# Fitting a minibinder to the small subunit of nitrite reductase

How does a small protein hold a surface that is part grease, part charge and part bare backbone? This site on the small subunit of nitrite reductase (NADH) mixes all three across its strands, loops and short helices. Covering nonpolar groups usually pays, but burying a polar group without a partner has a cost.

The target sequence: MKARTRWDVVCTVEDLVPDSGIAVWTKDGPVAVFYLPHRLPALFAVSHTDPFSGSNVLARGITGDVGGEPVVASPLYKQHFSLRSGVCLEDDGVQVRTYPVLLDGDRILLELPVSADQMDTQAA

The starting binder, 66 residues long: VRVERVAKTVVRVLQDAMREAMETTDDPGEIHAIHARRAAEKGLNPDAFLRWVFLGEEIPPADFFN

All structures and binding outcomes here come from computation, and none has been measured.

The binder's N-terminal segment lies along a target strand, its helix 1 crosses the target's Arg60 and Ile62, and its helix 3 reaches the target's Pro75 and Leu76. Each design is compared with the reference, the best design so far. Changed residues always belong to the binder.

1. Will Leu55Val and Glu58Val let the binder engage the target more strongly? Leu55, in helix 3, only grazes the target's Ser55 and Val57, while Glu58, in a loop, rests on its Trp25. No, predicted binding is about as strong, and the reference stays. Val55 remains peripheral and Val58 still meets Trp25, so the interface probably sees little difference.

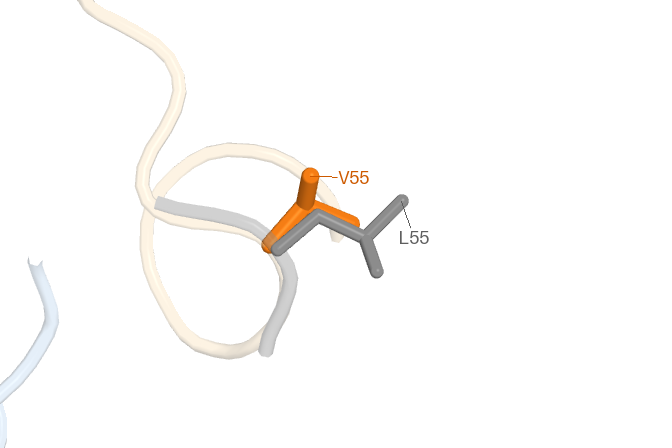
Leu55Val, with no target residue near enough to draw; in the close-ups, old side chains are gray, new ones orange and target residues blue. Throughout, dashed lines are the polar contacts of just the one model drawn; only those that persist from model to model count as bonds in the text.

2. Is pairing Glu4Asn with Glu58Asp harmful or helpful? Glu4 makes a backbone hydrogen bond with the target's Ala23, packs against it and forms a salt bridge with its Arg60; Glu58 touches its Trp25. Neither: the prediction is roughly neutral, and the pair is set aside. Asn4 keeps the Ala23 contacts but loses the salt bridge, Asp58 has no steady partner, and binder Pro28 gains the target's Leu76. The salt bridge appears dispensable here.

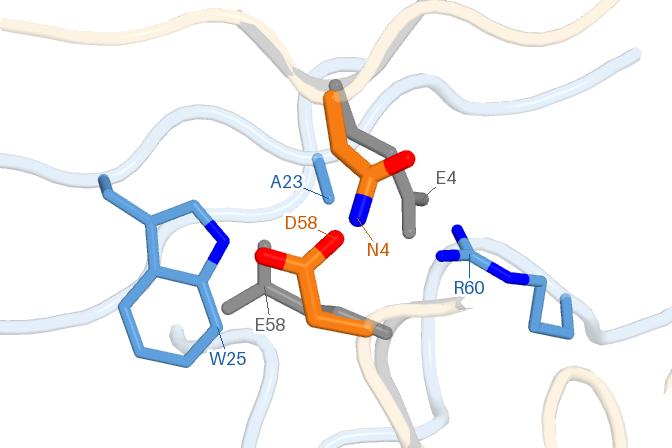
Glu4Asn and Glu58Asp with the target's Ala23, Trp25 and Arg60.

3. Would Glu4Asp and Leu55Ser be worth keeping? Glu4 holds the target's Ala23 and Arg60, while Leu55 skims its Ser55 and Val57. Not especially; computed binding barely changes, so neither is kept. The shorter acid preserves Glu4's contacts, salt bridge included, and Ser55 is as marginal as leucine was.

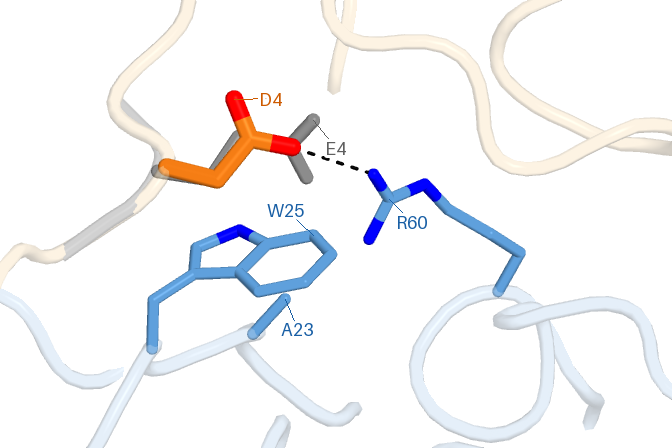
Glu4Asp beside the target's Ala23, Trp25 and Arg60.

4. Is Glu58Arg likely to harm binding? It reverses the charge of a side chain lying on the target's Trp25. No, it is predicted to be neutral, and the reference stands. Arg58 also lies on the ring, while binder Arg2 stops packing there. Charge at position 58 seems to matter little.

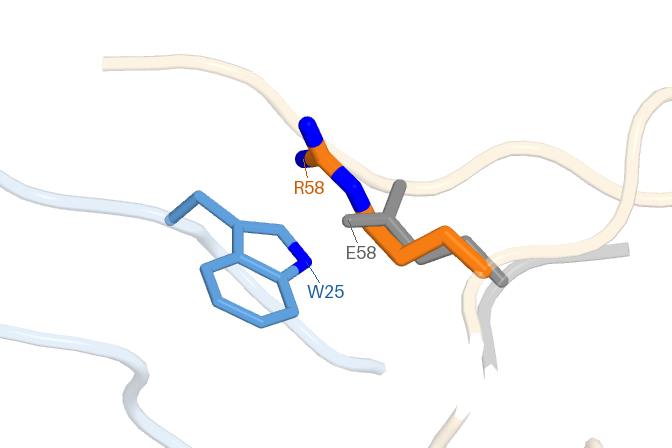
Glu58Arg next to the target's Trp25.

5. Does Val1Asn make the binder stickier? Val1, at the tip of the chain, packs against the target's Val10. Yes, it is predicted to be far stickier, and this becomes the reference. Asn1 keeps Val10, adds the target's Thr26 and hydrogen bonds to the backbone of its Val9. Binder Val3 also gains the target's Asp15, and binder Pro28 its Leu76 and Tyr77. An amide can make side-chain hydrogen bonds that valine cannot, which may pin down the chain's end.

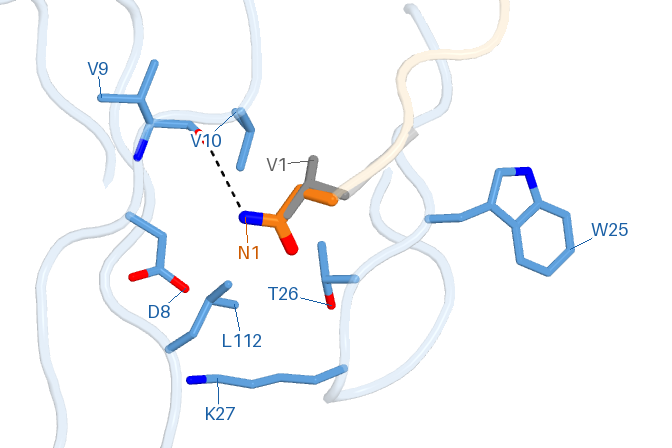
Val1Asn among target residues including Val9, Val10 and Thr26.

6. Gain, loss or no change from Arg2Ile? Arg2 pairs backbone to backbone with the target's Trp25 and packs against it. A large predicted loss, so arginine stays. The variant has no reliably modelled position on the target, leaving no contacts to explain the drop.

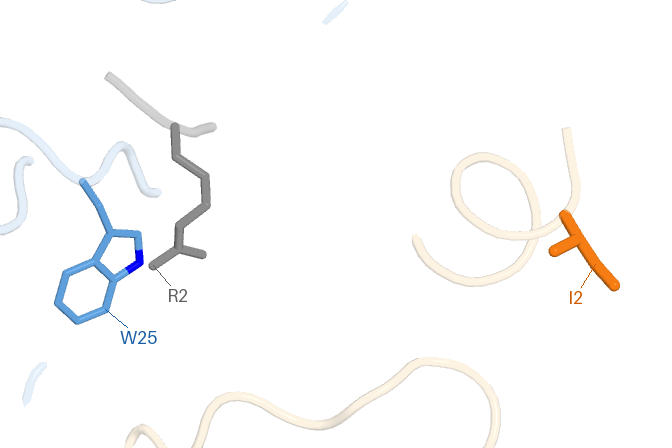
Arg2Ile near the target's Trp25, with the variant overlaid on the earlier design's pose.

7. Will Gln15Met strengthen the binder's hold? Gln15, in helix 1, lightly brushes the target's Val17, Pro18 and Ser20. No, the predicted hold is far weaker, and the change is dropped. The binder cannot be placed with confidence. Perhaps this spot needs a polar side chain, though such light contacts do not account for so large an effect.

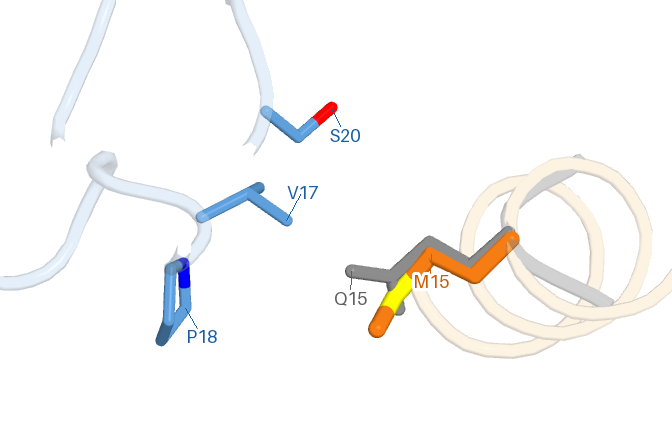
Gln15Met superimposed on the earlier design's pose, near the target's Val17, Pro18 and Ser20.

8. Do Glu4Ser and Phe54Tyr help or harm the complex? Glu4 engages the target's Ala23 and Arg60, and Phe54, in helix 3, covers its Pro75 and Leu76. They are predicted to do great harm and are discarded. Ser4 keeps Ala23 but lacks the salt bridge. Tyr54 keeps Leu76 and gains a backbone hydrogen bond to the target's Ser55, but leaves Pro75. Binder Val3 loses the target's Val24, and binder Pro28 and Ile31 lose Leu76. Since design 2 tolerates losing the salt bridge, tyrosine is the likelier cause, though it is not tested alone.

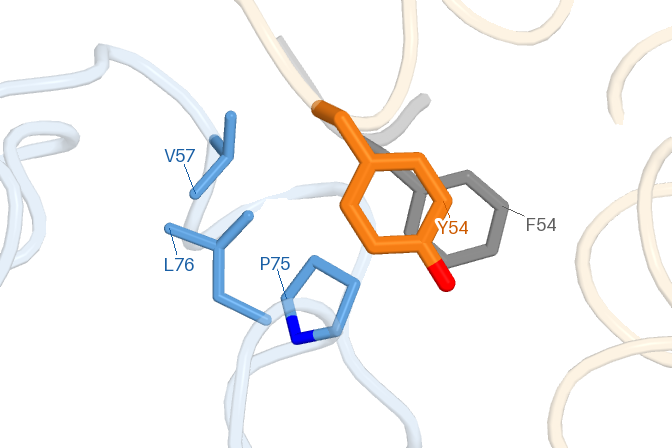
Phe54Tyr with the target's Val57, Pro75 and Leu76.

9. If Ala21Ile were adopted, would it earn its place? Ala21, in helix 1, makes only glancing contact with the target's Lys78. No, predicted binding declines, and alanine stays. Ile21 packs on Lys78 and makes a backbone hydrogen bond to it, and new packing appears on the target's Ile62, Ala73 and Pro75. Yet binder Val3, Met18 and Pro28 lose the target's Val24, Gly61 and Leu76, respectively. The extra bulk may shift the binder out of its fit.

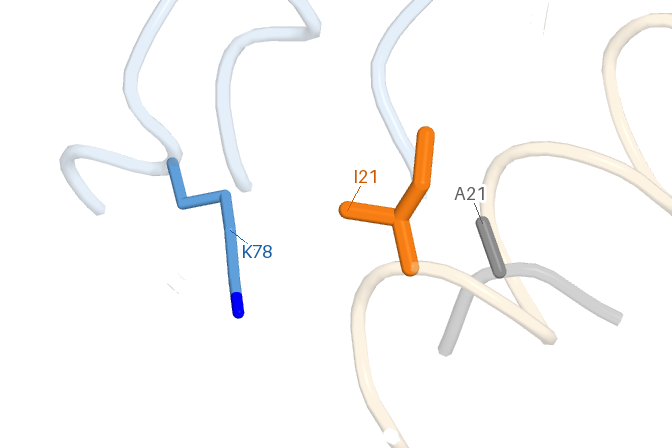
Ala21Ile beside the target's Lys78.

10. Are Asn1Glu and Phe54Trp likely to hurt? Asn1 bonds to the target's Val9 backbone and touches its Val10 and Thr26; Phe54 sits on its Pro75 and Leu76. Yes, the predicted harm is large, and both are rejected. Glu1 loses the hydrogen bond and brings its negative charge close to the target's Asp8. Trp54 keeps Leu76 but loses Pro75, and the same Val3, Met18 and Pro28 contacts vanish as in design 9. Repulsion, an oversized ring or both could be responsible.

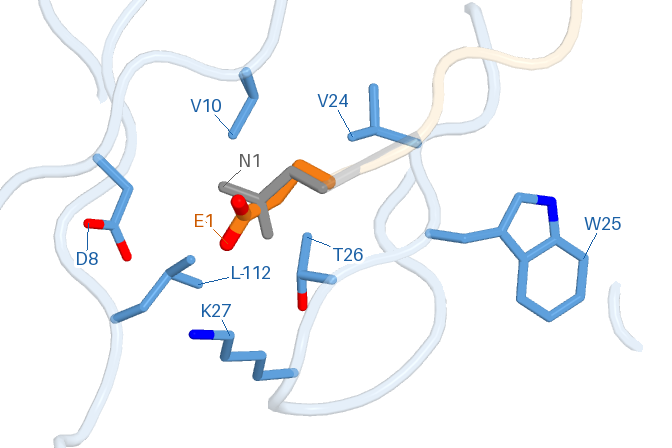
Asn1Glu among target residues including Asp8, Val10 and Thr26.

11. Do Met18Asn and Ile31Thr make a stickier binder? Met18, in helix 1, lies on the target's Gly61 and Ile62, and Ile31, in helix 2, on its Leu76. Yes, the pair is modelled as stickier and joins the reference. Asn18 keeps Ile62 and hydrogen bonds to the backbone of the target's Arg60. Thr31 keeps Leu76 and hydrogen bonds to the target's Lys78, although binder Asp26 loses its salt bridge to that lysine. Each new side chain adds a polar partner while retaining packing, which plausibly explains their joint gain.

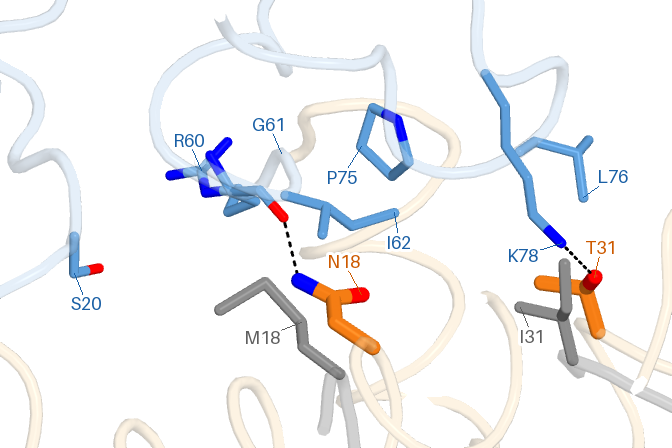
Met18Asn and Ile31Thr with target residues including Arg60, Gly61, Ile62, Leu76 and Lys78.

12. Gain, loss or no change from Ala21Ser with His32Met? In the current reference, Ala21 has a backbone hydrogen bond to the target's Lys78, and His32, in helix 2, touches its Leu76. A predicted gain, and both are carried forward. Ser21 and Met32 keep those same contacts. Binder Asn18 adds a hydrogen bond to the target's Gly61 backbone, while binder Trp52 loses its backbone bond to the target's Arg60. Methionine may suit leucine better than histidine does, but the credit cannot be divided.

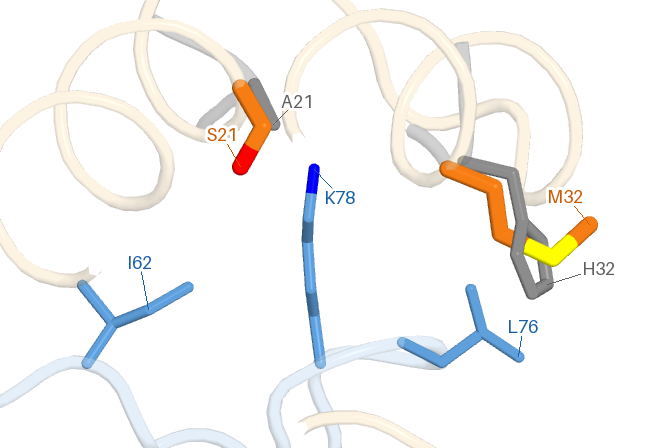
Ala21Ser and His32Met with the target's Ile62, Leu76 and Lys78.

13. Will Thr31Met let the binder grip more tightly? Thr31 touches the target's Leu76 and hydrogen bonds to its Lys78. No, the predicted grip is weaker, so threonine remains. Met31 packs against both residues but loses the hydrogen bond. Binder Asp26 regains its salt bridge, while binder Asn1, Val3 and Met22 each lose packing. The hydroxyl seems to serve Lys78 better than extra nonpolar surface does.

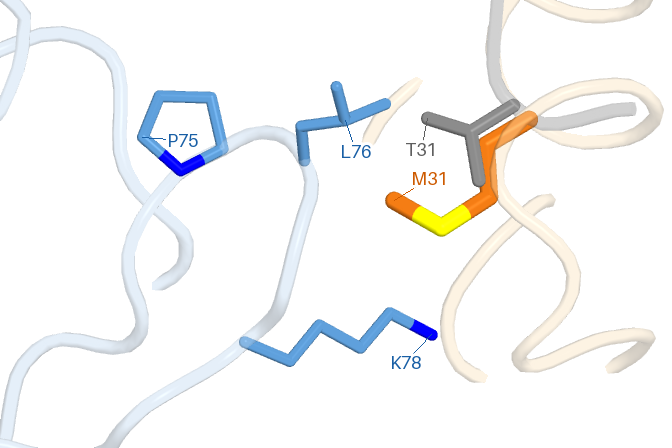
Thr31Met near the target's Pro75, Leu76 and Lys78.

14. Is Val53Tyr harmful or helpful? Val53, in helix 3, now rests against the target's Pro75. Very harmful, by prediction, and it is not kept. Tyr53 reaches the target's Arg60 as well as Pro75, and binder Trp52 recovers its backbone bond. However, binder Val11 leaves the target's Val17, and binder Gln15 and Asn18 lose hydrogen bonds to the target's Pro18 and Gly61 backbones. The large ring may pry helix 1 away.

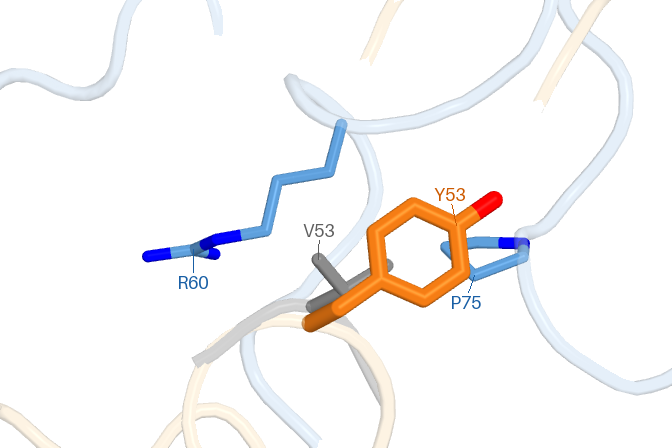
Val53Tyr with the target's Arg60 and Pro75.

15. Would Ser21Gly and Phe54Met be worth adopting? Ser21 has a backbone hydrogen bond to the target's Lys78, and Phe54 covers its Pro75 and Leu76. No, computed binding falls steeply, and the reference holds. No trustworthy binding arrangement emerges. Glycine may loosen helix 1, or methionine may fit less well than the flat ring.

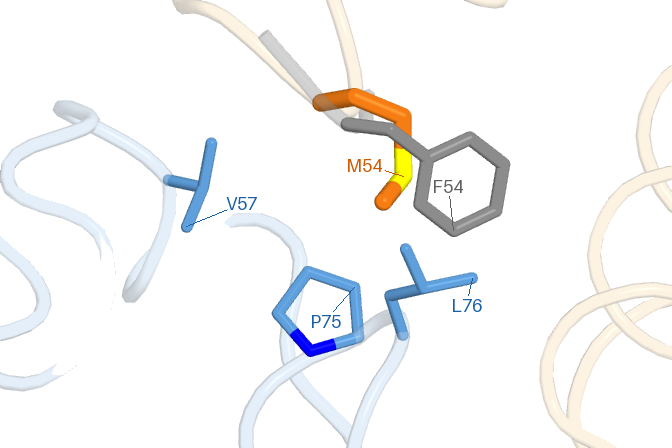
Phe54Met laid over the earlier design's pose, with the target's Val57, Pro75 and Leu76.

16. Should we expect harm from Leu14Arg and Thr31Ile? Leu14, in helix 1, packs against the target's Arg60, while Thr31 meets its Leu76 and Lys78. Yes, severe harm is predicted, and neither is kept. The binder's placement becomes uncertain. Arg14 would put a positive charge beside Arg60, and Ile31 has no hydroxyl for Lys78. Earlier references dock with isoleucine there, so arginine is the stronger suspect.

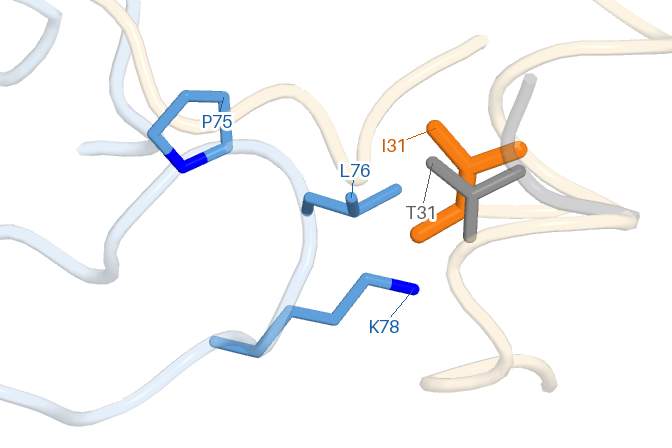
Thr31Ile overlaid on the earlier design's pose, near the target's Pro75, Leu76 and Lys78.

17. Do Arg2Val and Glu58Ile add stickiness? Both original residues pack on the target's Trp25, and Arg2 also pairs with its backbone. No, the binder is predicted to be about equally sticky, and the reference is unchanged. Val2 keeps the backbone bond without the packing, Ile58 touches the ring, and binder Asn1 loses its bond to the target's Val9. Arginine is thus not always required. Why valine is tolerated here when isoleucine fares so poorly in design 6 is unclear; both the companion change and the reference differ.

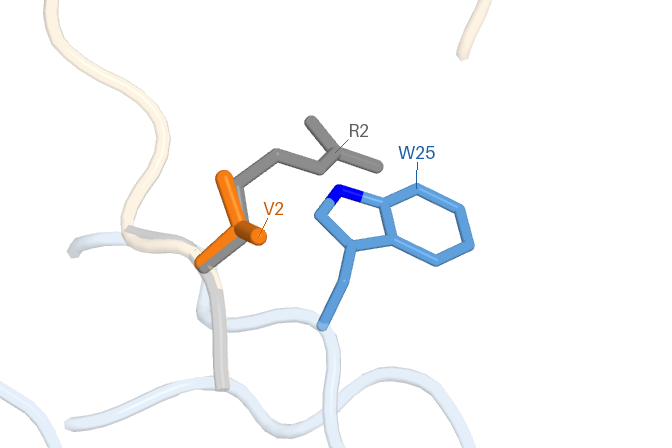
Arg2Val beside the target's Trp25.

18. Gain, loss or no change from Glu58Asp alone? Glu58 still leans on the target's Trp25. Essentially no predicted change, so glutamate stays. Asp58 makes no lasting target contact, suggesting that this touch contributes little.

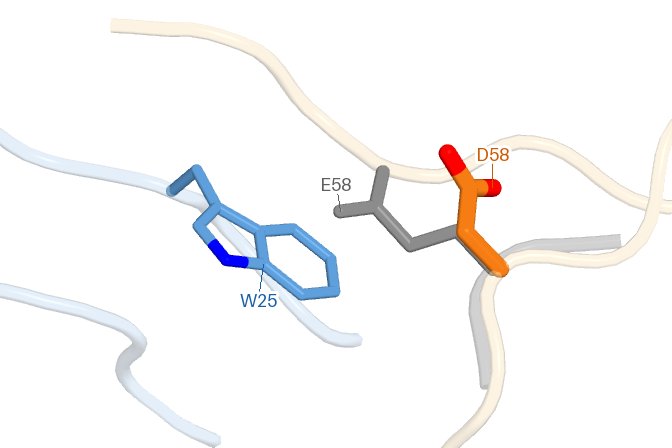
Glu58Asp near the target's Trp25.

The best overall is design 12, which carries Val1Asn, Met18Asn, Ala21Ser, Ile31Thr and His32Met. It has a confidently modelled interface and is predicted to bind far better than the start.

Its sequence: NRVERVAKTVVRVLQDANRESMETTDDPGETMAIHARRAAEKGLNPDAFLRWVFLGEEIPPADFFN

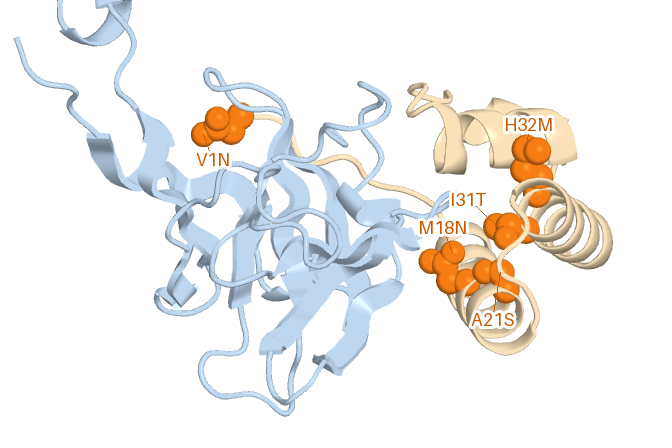
The whole final complex, with the target pale blue, the binder pale orange and the side chains that differ from the start as orange spheres.

What does this target want? At the binder's N-terminus, the predictions favor backbone pairing from positions 2 and 4 to the target's Trp25 and Ala23, with Val3 packed between them. Asparagine at position 1 gives the clearest gain from a single change, while an acid there risks repulsion from the target's Asp8.

Along helix 1, they favor nonpolar Leu14 against the target's Arg60, amides at 15 and 18 that reach the target's backbone, and a small residue, alanine or serine, at 21. Around the target's Pro75, Leu76 and Lys78, they favor Pro28, Met32, a compact Val53 and Phe54 for packing, with Thr31 offering a hydroxyl to the lysine. The support for positions 14, 18, 32 and 54 comes only from paired changes.

The predictions argue against bulk at 21 or 53, isoleucine at 2, methionine at 15 or 31 and, less certainly, a positive charge at 14 or any of the tested replacements for Phe54. Positions 55 and 58 look permissive. Overall, the modelled gains come with modest side chains that add hydrogen bonds while keeping the existing packing.